Sequence changes in a nanobody modelled against a 2Fe-2S ferredoxin-type protein

The surface covered by the nanobody was a largely acidic patch, made up of a short strand, neighbouring loops and a helix rich in aspartate and glutamate. It belonged to a 2Fe-2S ferredoxin-type domain-containing protein from the Bacteroidota/Chlorobiota group. All structures and binding outcomes described here were computed, and none was measured in an assay.

Target sequence: MVTLLGLVKEYNTIKINIDGEKIDLKIKKSETILDAALDNDIDLPYSCQSGVCTACMAHLTKGEVDMEISDGLSDEEIEDGYILCCQAQPTTDDVEIEVE

Starting nanobody (VHH) sequence: DVQLVESGGGLVQPGGSLRLSCAASGRNLSNRPMGWFRQAPGKEREFVVAINRGRTRMDAVSLEGRFTISRDNAKNTVYLQINSLRPEDTAVYYCASQSGIGLLEYVSEERMYYWGQGTLVTVSS

Structure prediction before any mutation:
Amino acid sequence: MVTLLGLVKEYNTIKINIDGEKIDLKIKKSETILDAALDNDIDLPYSCQSGVCTACMAHLTKGEVDMEISDGLSDEEIEDGYILCCQAQPTTDDVEIEVE
Amino acid sequence: DVQLVESGGGLVQPGGSLRLSCAASGRNLSNRPMGWFRQAPGKEREFVVAINRGRTRMDAVSLEGRFTISRDNAKNTVYLQINSLRPEDTAVYYCASQSGIGLLEYVSEERMYYWGQGTLVTVSS
Repeated sequence: MVTLLGLVKEYNTIKINIDGEKIDLKIKKSETILDAALDNDIDLPYSCQSGVCTACMAHLTKGEVDMEISDGLSDEEIEDGYILCCQAQPTTDDVEIEVE
Repeated sequence: DVQLVESGGGLVQPGGSLRLSCAASGRNLSNRPMGWFRQAPGKEREFVVAINRGRTRMDAVSLEGRFTISRDNAKNTVYLQINSLRPEDTAVYYCASQSGIGLLEYVSEERMYYWGQGTLVTVSS
């Protein structure tokens, strides 16, 4: 059997709590949470997708993420655990977020 | 390559003060939880204090008022001011950072990703 791509994709699994419903989402290490959610038919809110608004805001309850652009969030919001799903990429394998 | 380099350790007398520095390079760590840990001779490394942007956390009551963490984001550097030094504060002090944006409450030895080499603080009796 020949693998055409020659590479094995690496995924993390994150947990998303939407209005009390817990959903597991597989996410590529290079994907944002929003991109992975939309690719899996999970409706997360968004608008700008560029990190300058808060339409895609969620609450990080466990784990760690990177965000290239977080201009839509104040320092206090980041300290409280808020993230922008359009920018957030998991850096640990135990990420959990809450979306209201 | 991310590197954390501690400095400012040395030999001090009881009651003295030191300011330790942790300079980060290779990546801006200003939005990561960072902390100071220490390892006294013959003991396990223990958590001292952490900072996440403008908030701080310190678990041990005996350190309150003597240990102060601060951060200079422009220099990508975290500091530990240690006042009223006691012989029991003798240890190698390490700074550490989480790999991403995270929660202050989860700062612990097991959850830190980047570590410095340590700087020795000796408090002579």

Residues were numbered sequentially along each chain, without an antibody numbering scheme. In the starting model, R27 and R32 of the binder's CDR1 formed salt bridges with target D66. CDR2 faced the target helix at D75, I78, E79 and D80, while CDR3 lay along the target stretch from T61 to M67 and reached T91 and D94. Each mutant was made from the best design so far and compared with it.

S99W+L103F was predicted to be harmful. Binder S99 had hydrogen-bonded to target E64 and T91, and binder L103 had rested against target T61. The mutant could not be placed reliably on the target. Tryptophan may have been too bulky for the serine's polar site, but its effect could not be separated from that of the phenylalanine.

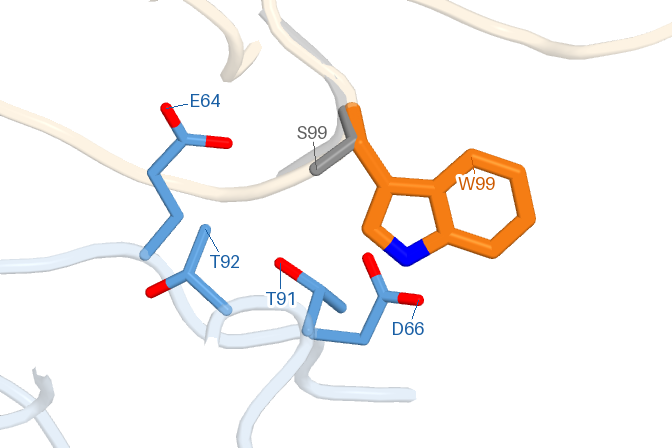
S99W overlaid on the earlier pose near target E64, D66, T91 and T92, with the old side chain gray, the new one orange and target residues blue. Here and below, any dashes link polar atoms that lie close in one sampled model; only those that persist from model to model count as bonds in the text.

I101R lowered predicted affinity. Binder I101 had made a main-chain hydrogen bond with target V65 and packed against V65 and M67. No dependable complex emerged with arginine, suggesting that a positive charge suited this hydrophobic spot poorly despite its acidic surroundings.

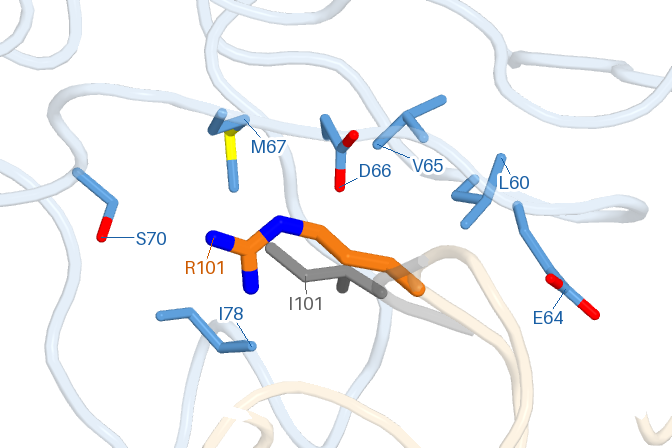
I101R overlaid on the earlier pose near target V65, M67 and I78.

Q98R+G100Q was a poorer predicted binder. Both binder positions had met target E64, Q98 by packing and G100 through a backbone hydrogen bond. The mutant's binding mode was uncertain, and either larger side chain could have crowded CDR3.

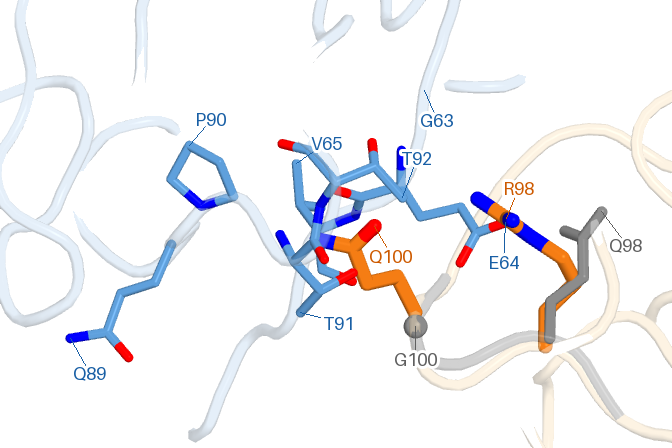
Q98R+G100Q overlaid on the earlier pose near target G63, E64, V65 and T91.

R111Q was predicted to bind more weakly. Binder R111 had formed a salt bridge with target D94 while lying close to the like charge of target K62. Glutamine gave no trustworthy pose, so the lost attraction probably mattered more than any relief from repulsion.

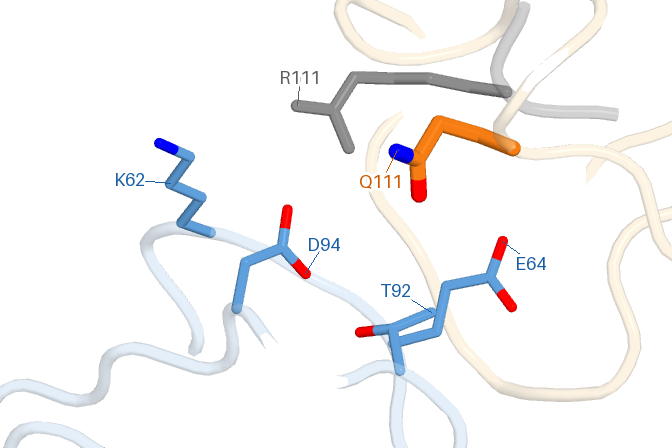
R111Q beside target K62, E64, T92 and D94.

I101K was inferior by the score. Lysine replaced the branched hydrocarbon that had lain against target V65 and M67, and the complex was again poorly defined. As with arginine, a long, charged side chain seemed a poor match for these nonpolar partners.

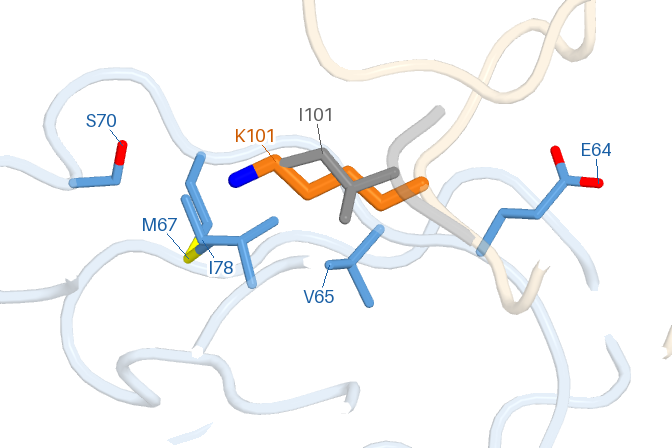
I101K overlaid on the earlier pose near target V65, M67 and I78.

With G100S+Y106I, predicted affinity fell. Binder G100 had hydrogen-bonded to target E64 through its backbone, whereas binder Y106 had only grazed target T61 and K62. Without a reliable model of the mutant, the loss could not be assigned to either change, and the starting sequence remained the best design so far.

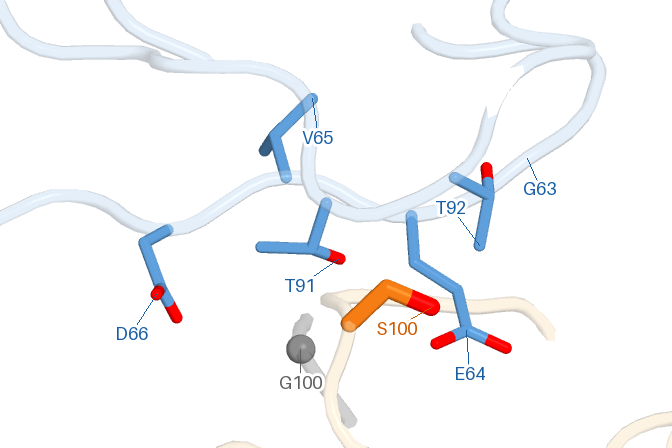
G100S overlaid on the earlier pose near target E64, V65, D66 and T91.

G100D was predicted to be harmful. It put a carboxylate where the binder's glycine backbone had approached target E64, and no clear binding mode resulted. Charge repulsion was a plausible cause, as were added bulk and the loss of glycine's backbone freedom.

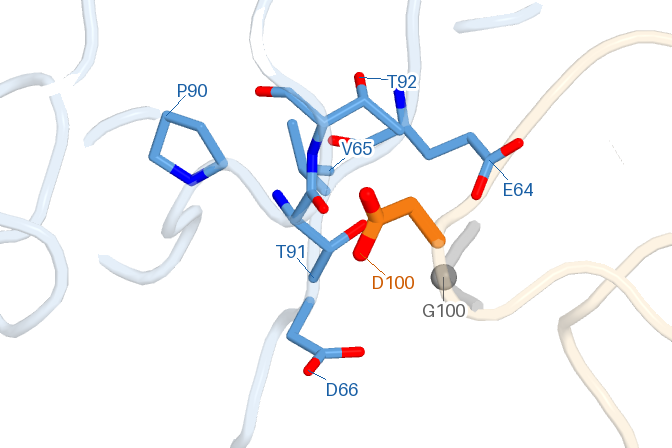
G100D overlaid on the earlier pose near target E64, D66 and T91.

G54S+Q98L was predicted to bind far more tightly. In CDR2, S54 kept the backbone hydrogen bond to target E79 and added one from its hydroxyl. In CDR3, L98 packed against target E64, as glutamine had. Elsewhere, binder N52 gained packing on target E79, binder R55 gained a backbone hydrogen bond to it, and binder N31 replaced R53 against target I78. The fuller engagement of E79 offered a likely explanation, although neither change was made alone. Both were carried forward.

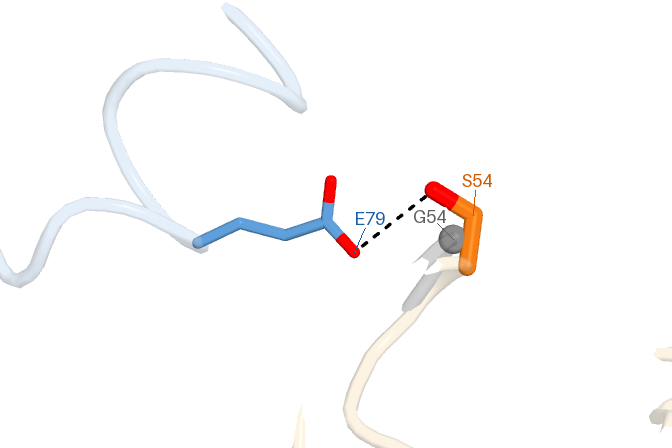
G54S beside target E79.

S54R was a much poorer predicted binder than this new best design. The backbone hydrogen bond to target E79 survived, but the side-chain bond disappeared and no salt bridge took its place. Arginine was perhaps too long to engage a carboxylate so close to the binder's main chain.

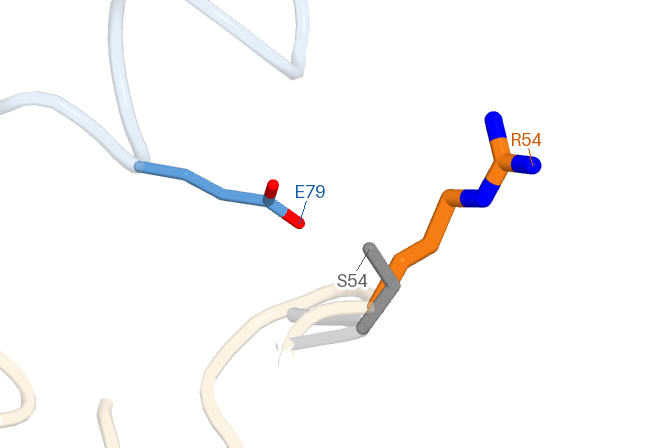
S54R beside target E79.

R53N caused a large fall in predicted affinity. Binder R53 had formed a salt bridge with target D75, packed along D75 and E79, and hydrogen-bonded to E79 through its backbone. The mutant had no well-defined position on the target, presumably because a short, neutral asparagine supplied neither the reach nor the charge.

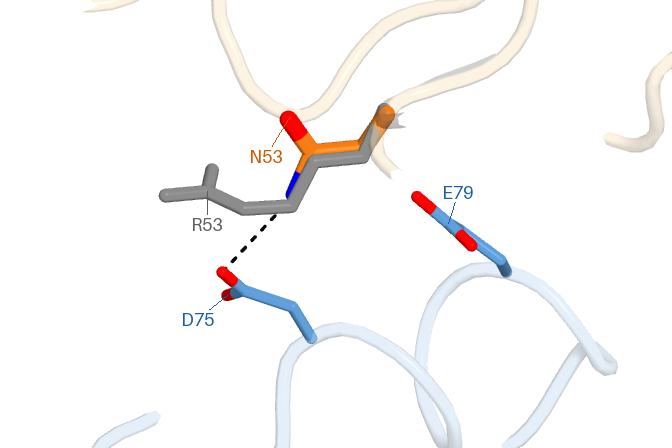
R53N beside target D75 and E79.

R55G was far inferior by the score. Binder R55 had made salt bridges to target E79 and D80, as well as packing on E79 and bonding to it through the backbone. Removing the side chain left no credible complex, which suggested that this arginine helped anchor CDR2 to the acidic helix.

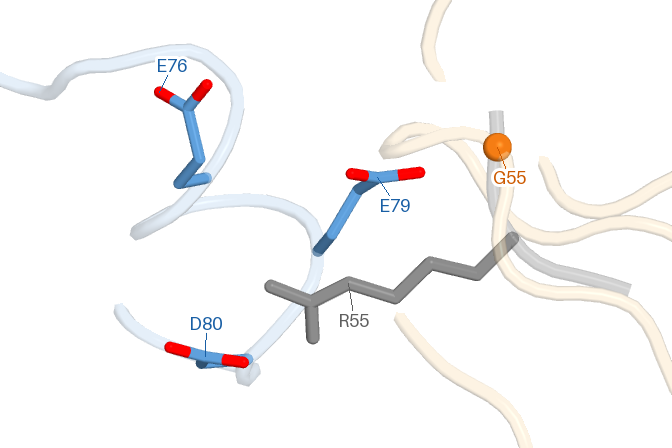
R55G overlaid on the earlier pose near target E76, E79 and D80.

R55N+G100K was predicted to be very harmful. It removed the arginine that paired with target E79 and D80, and added a long side chain at binder G100, which by then only brushed target E64, V65, D66 and T91. The pose was unresolved, and either change could have been responsible. Preserving the binder's net charge was evidently not enough.

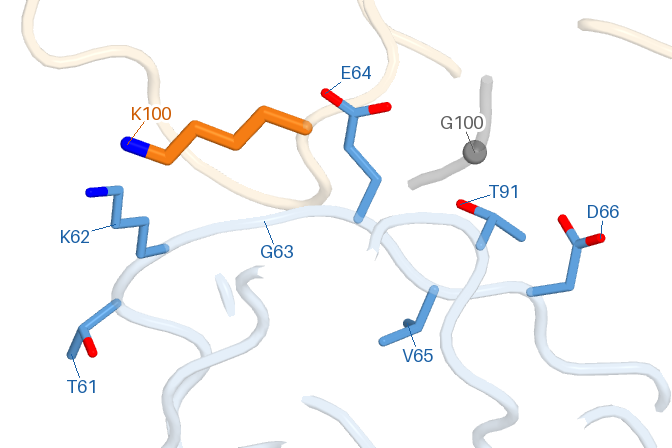
G100K overlaid on the earlier pose near target E64, V65, D66 and T91.

S54H was predicted to bind more weakly. Histidine retained the backbone and side-chain hydrogen bonds to target E79 and also packed against it, while in CDR3 binder S99 lost its backbone hydrogen bond to target E64. The larger ring may have shifted the binder, but the contacts did not clearly explain the result.

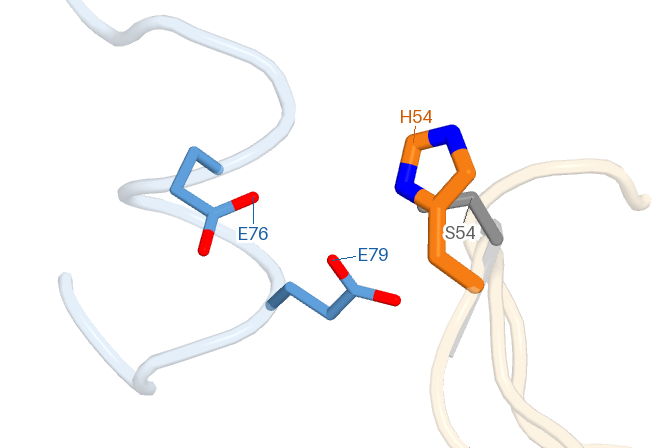
S54H beside target E76 and E79.

R32Y raised predicted affinity. At this CDR1 position, a salt bridge with target D66 became a hydrogen bond to the same residue, and binder R27 still supplied a charged partner for D66. Binder S99 lost its backbone hydrogen bond to target E64 here too, so that bond appeared dispensable. The contacts gave no clear reason for the gain. R32Y joined G54S and Q98L in the best design so far.

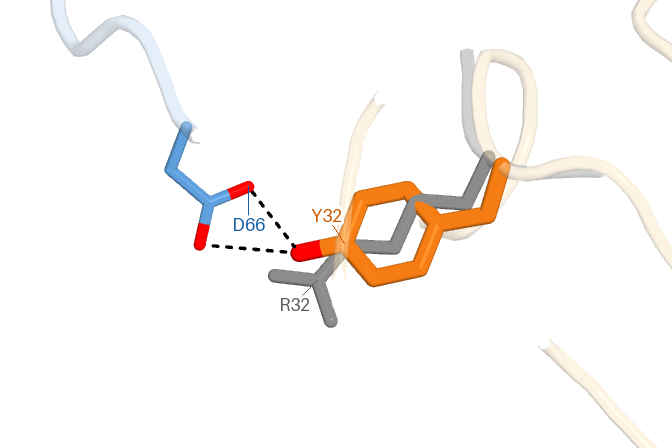
R32Y beside target D66.

G100Q, this time made alone, was a far poorer predicted binder. The glycine had made only glancing contact with target E64, V65, D66 and T91, yet glutamine left the complex without a dependable arrangement. A neutral side chain could therefore be damaging here, pointing to limited space or a need for glycine's flexibility.

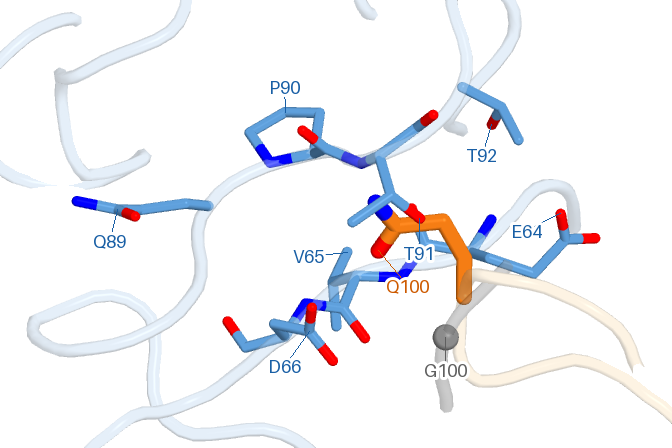
G100Q overlaid on the earlier pose near target E64, V65, D66 and T91.

S54G+I101V was inferior by the score. Glycine at binder position 54 gave up the side-chain hydrogen bond to target E79. Valine at 101 kept the main-chain bond to target V65 but packed on M67, whereas isoleucine in the best design so far lay against V65 and I78. Binder R53 gained contact with target I78, and binder R27 lost its salt bridge to target D66. Either the missing hydroxyl or the smaller hydrophobic side chain could have contributed.

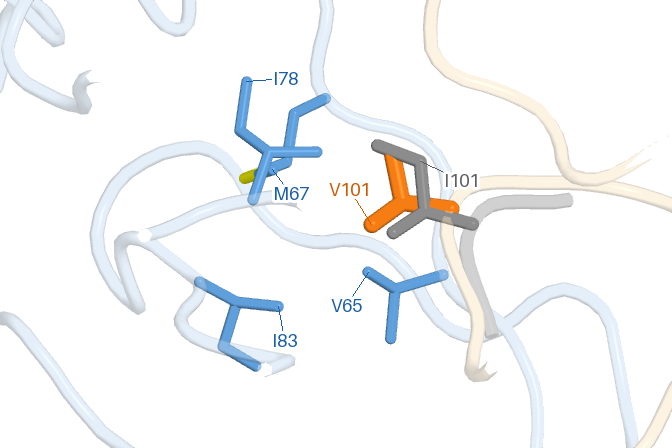
I101V beside target V65, M67, I78 and I83.

With L98E, predicted affinity fell. Glutamate still packed against target E64 but brought a like charge next to it. Binder R111 lost a salt bridge it had by then formed with E64, and binder N31 lost its packing on target I78. Binder S99 and G100 regained backbone hydrogen bonds to E64, which apparently did not offset the repulsion and lost contacts.

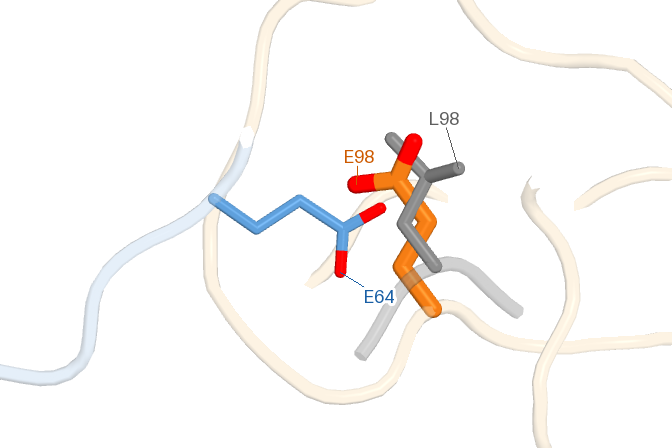
L98E beside target E64.

S54D was predicted to bind much more weakly. The serine hydroxyl had hydrogen-bonded to target E79, whereas an ionized aspartate could not donate such a bond and would be expected to repel the glutamate. No reliable pose was obtained to confirm this reading.

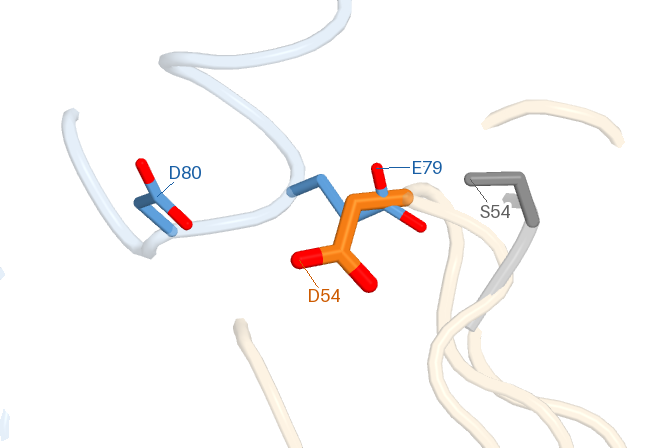
S54D overlaid on the earlier pose near target E79 and D80.

G100A was predicted to be strongly harmful. It added only a methyl group where the binder skimmed target E64, V65, D66 and T91, but the nanobody could no longer be positioned with confidence. Together with the other replacements at this site, this suggested that CDR3 needed either a very close approach or a backbone shape favored by glycine.

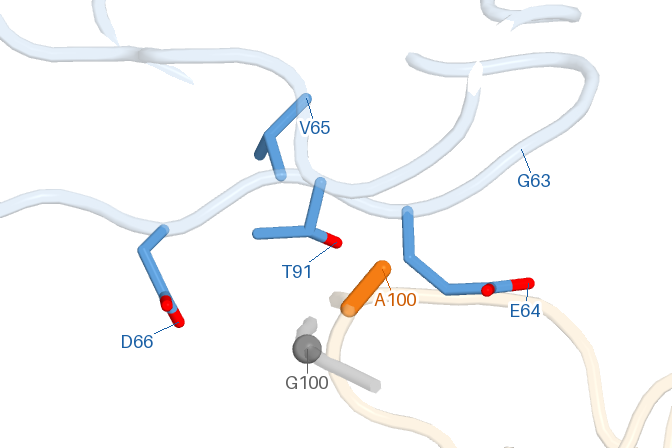
G100A overlaid on the earlier pose near target E64, V65, D66 and T91.

The best design overall was R32Y+G54S+Q98L. It was a far better predicted binder than the starting nanobody, and its interface was modelled with moderate confidence.

Final sequence: DVQLVESGGGLVQPGGSLRLSCAASGRNLSNYPMGWFRQAPGKEREFVVAINRSRTRMDAVSLEGRFTISRDNAKNTVYLQINSLRPEDTAVYYCASLSGIGLLEYVSEERMYYWGQGTLVTVSS

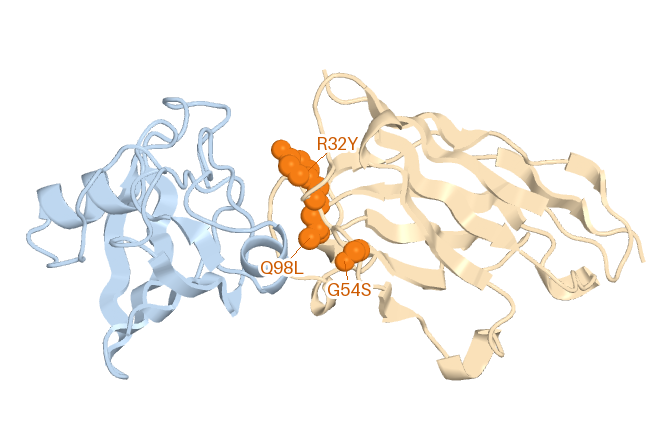
The final complex, with the target pale blue, the binder pale orange and the side chains of Y32, S54 and L98 as orange spheres.

Against the target's acidic helix, the predictions favored arginines at binder positions 53 and 55, paired with target D75, E79 and D80. Between them they favored serine at 54, a small hydrogen-bond donor to E79, over arginine, histidine or aspartate. At target D66 they preferred tyrosine to arginine at binder position 32, alongside the retained R27, so an acidic partner did not always call for another positive charge.

In CDR3, the predictions favored glycine at 100, a hydrophobic isoleucine at 101 against target V65 and I78, and arginine at 111 paired with target E64 and D94. Leucine at 98 was preferred to glutamate beside target E64. Binder S99, L103 and Y106 also contacted the target, but were changed only in combination, leaving their individual requirements open. The changes to avoid, by these predictions, were any side chain at binder position 100, basic residues at 101, acidic residues at 54 or 98, and loss of the arginines at 53, 55 and 111.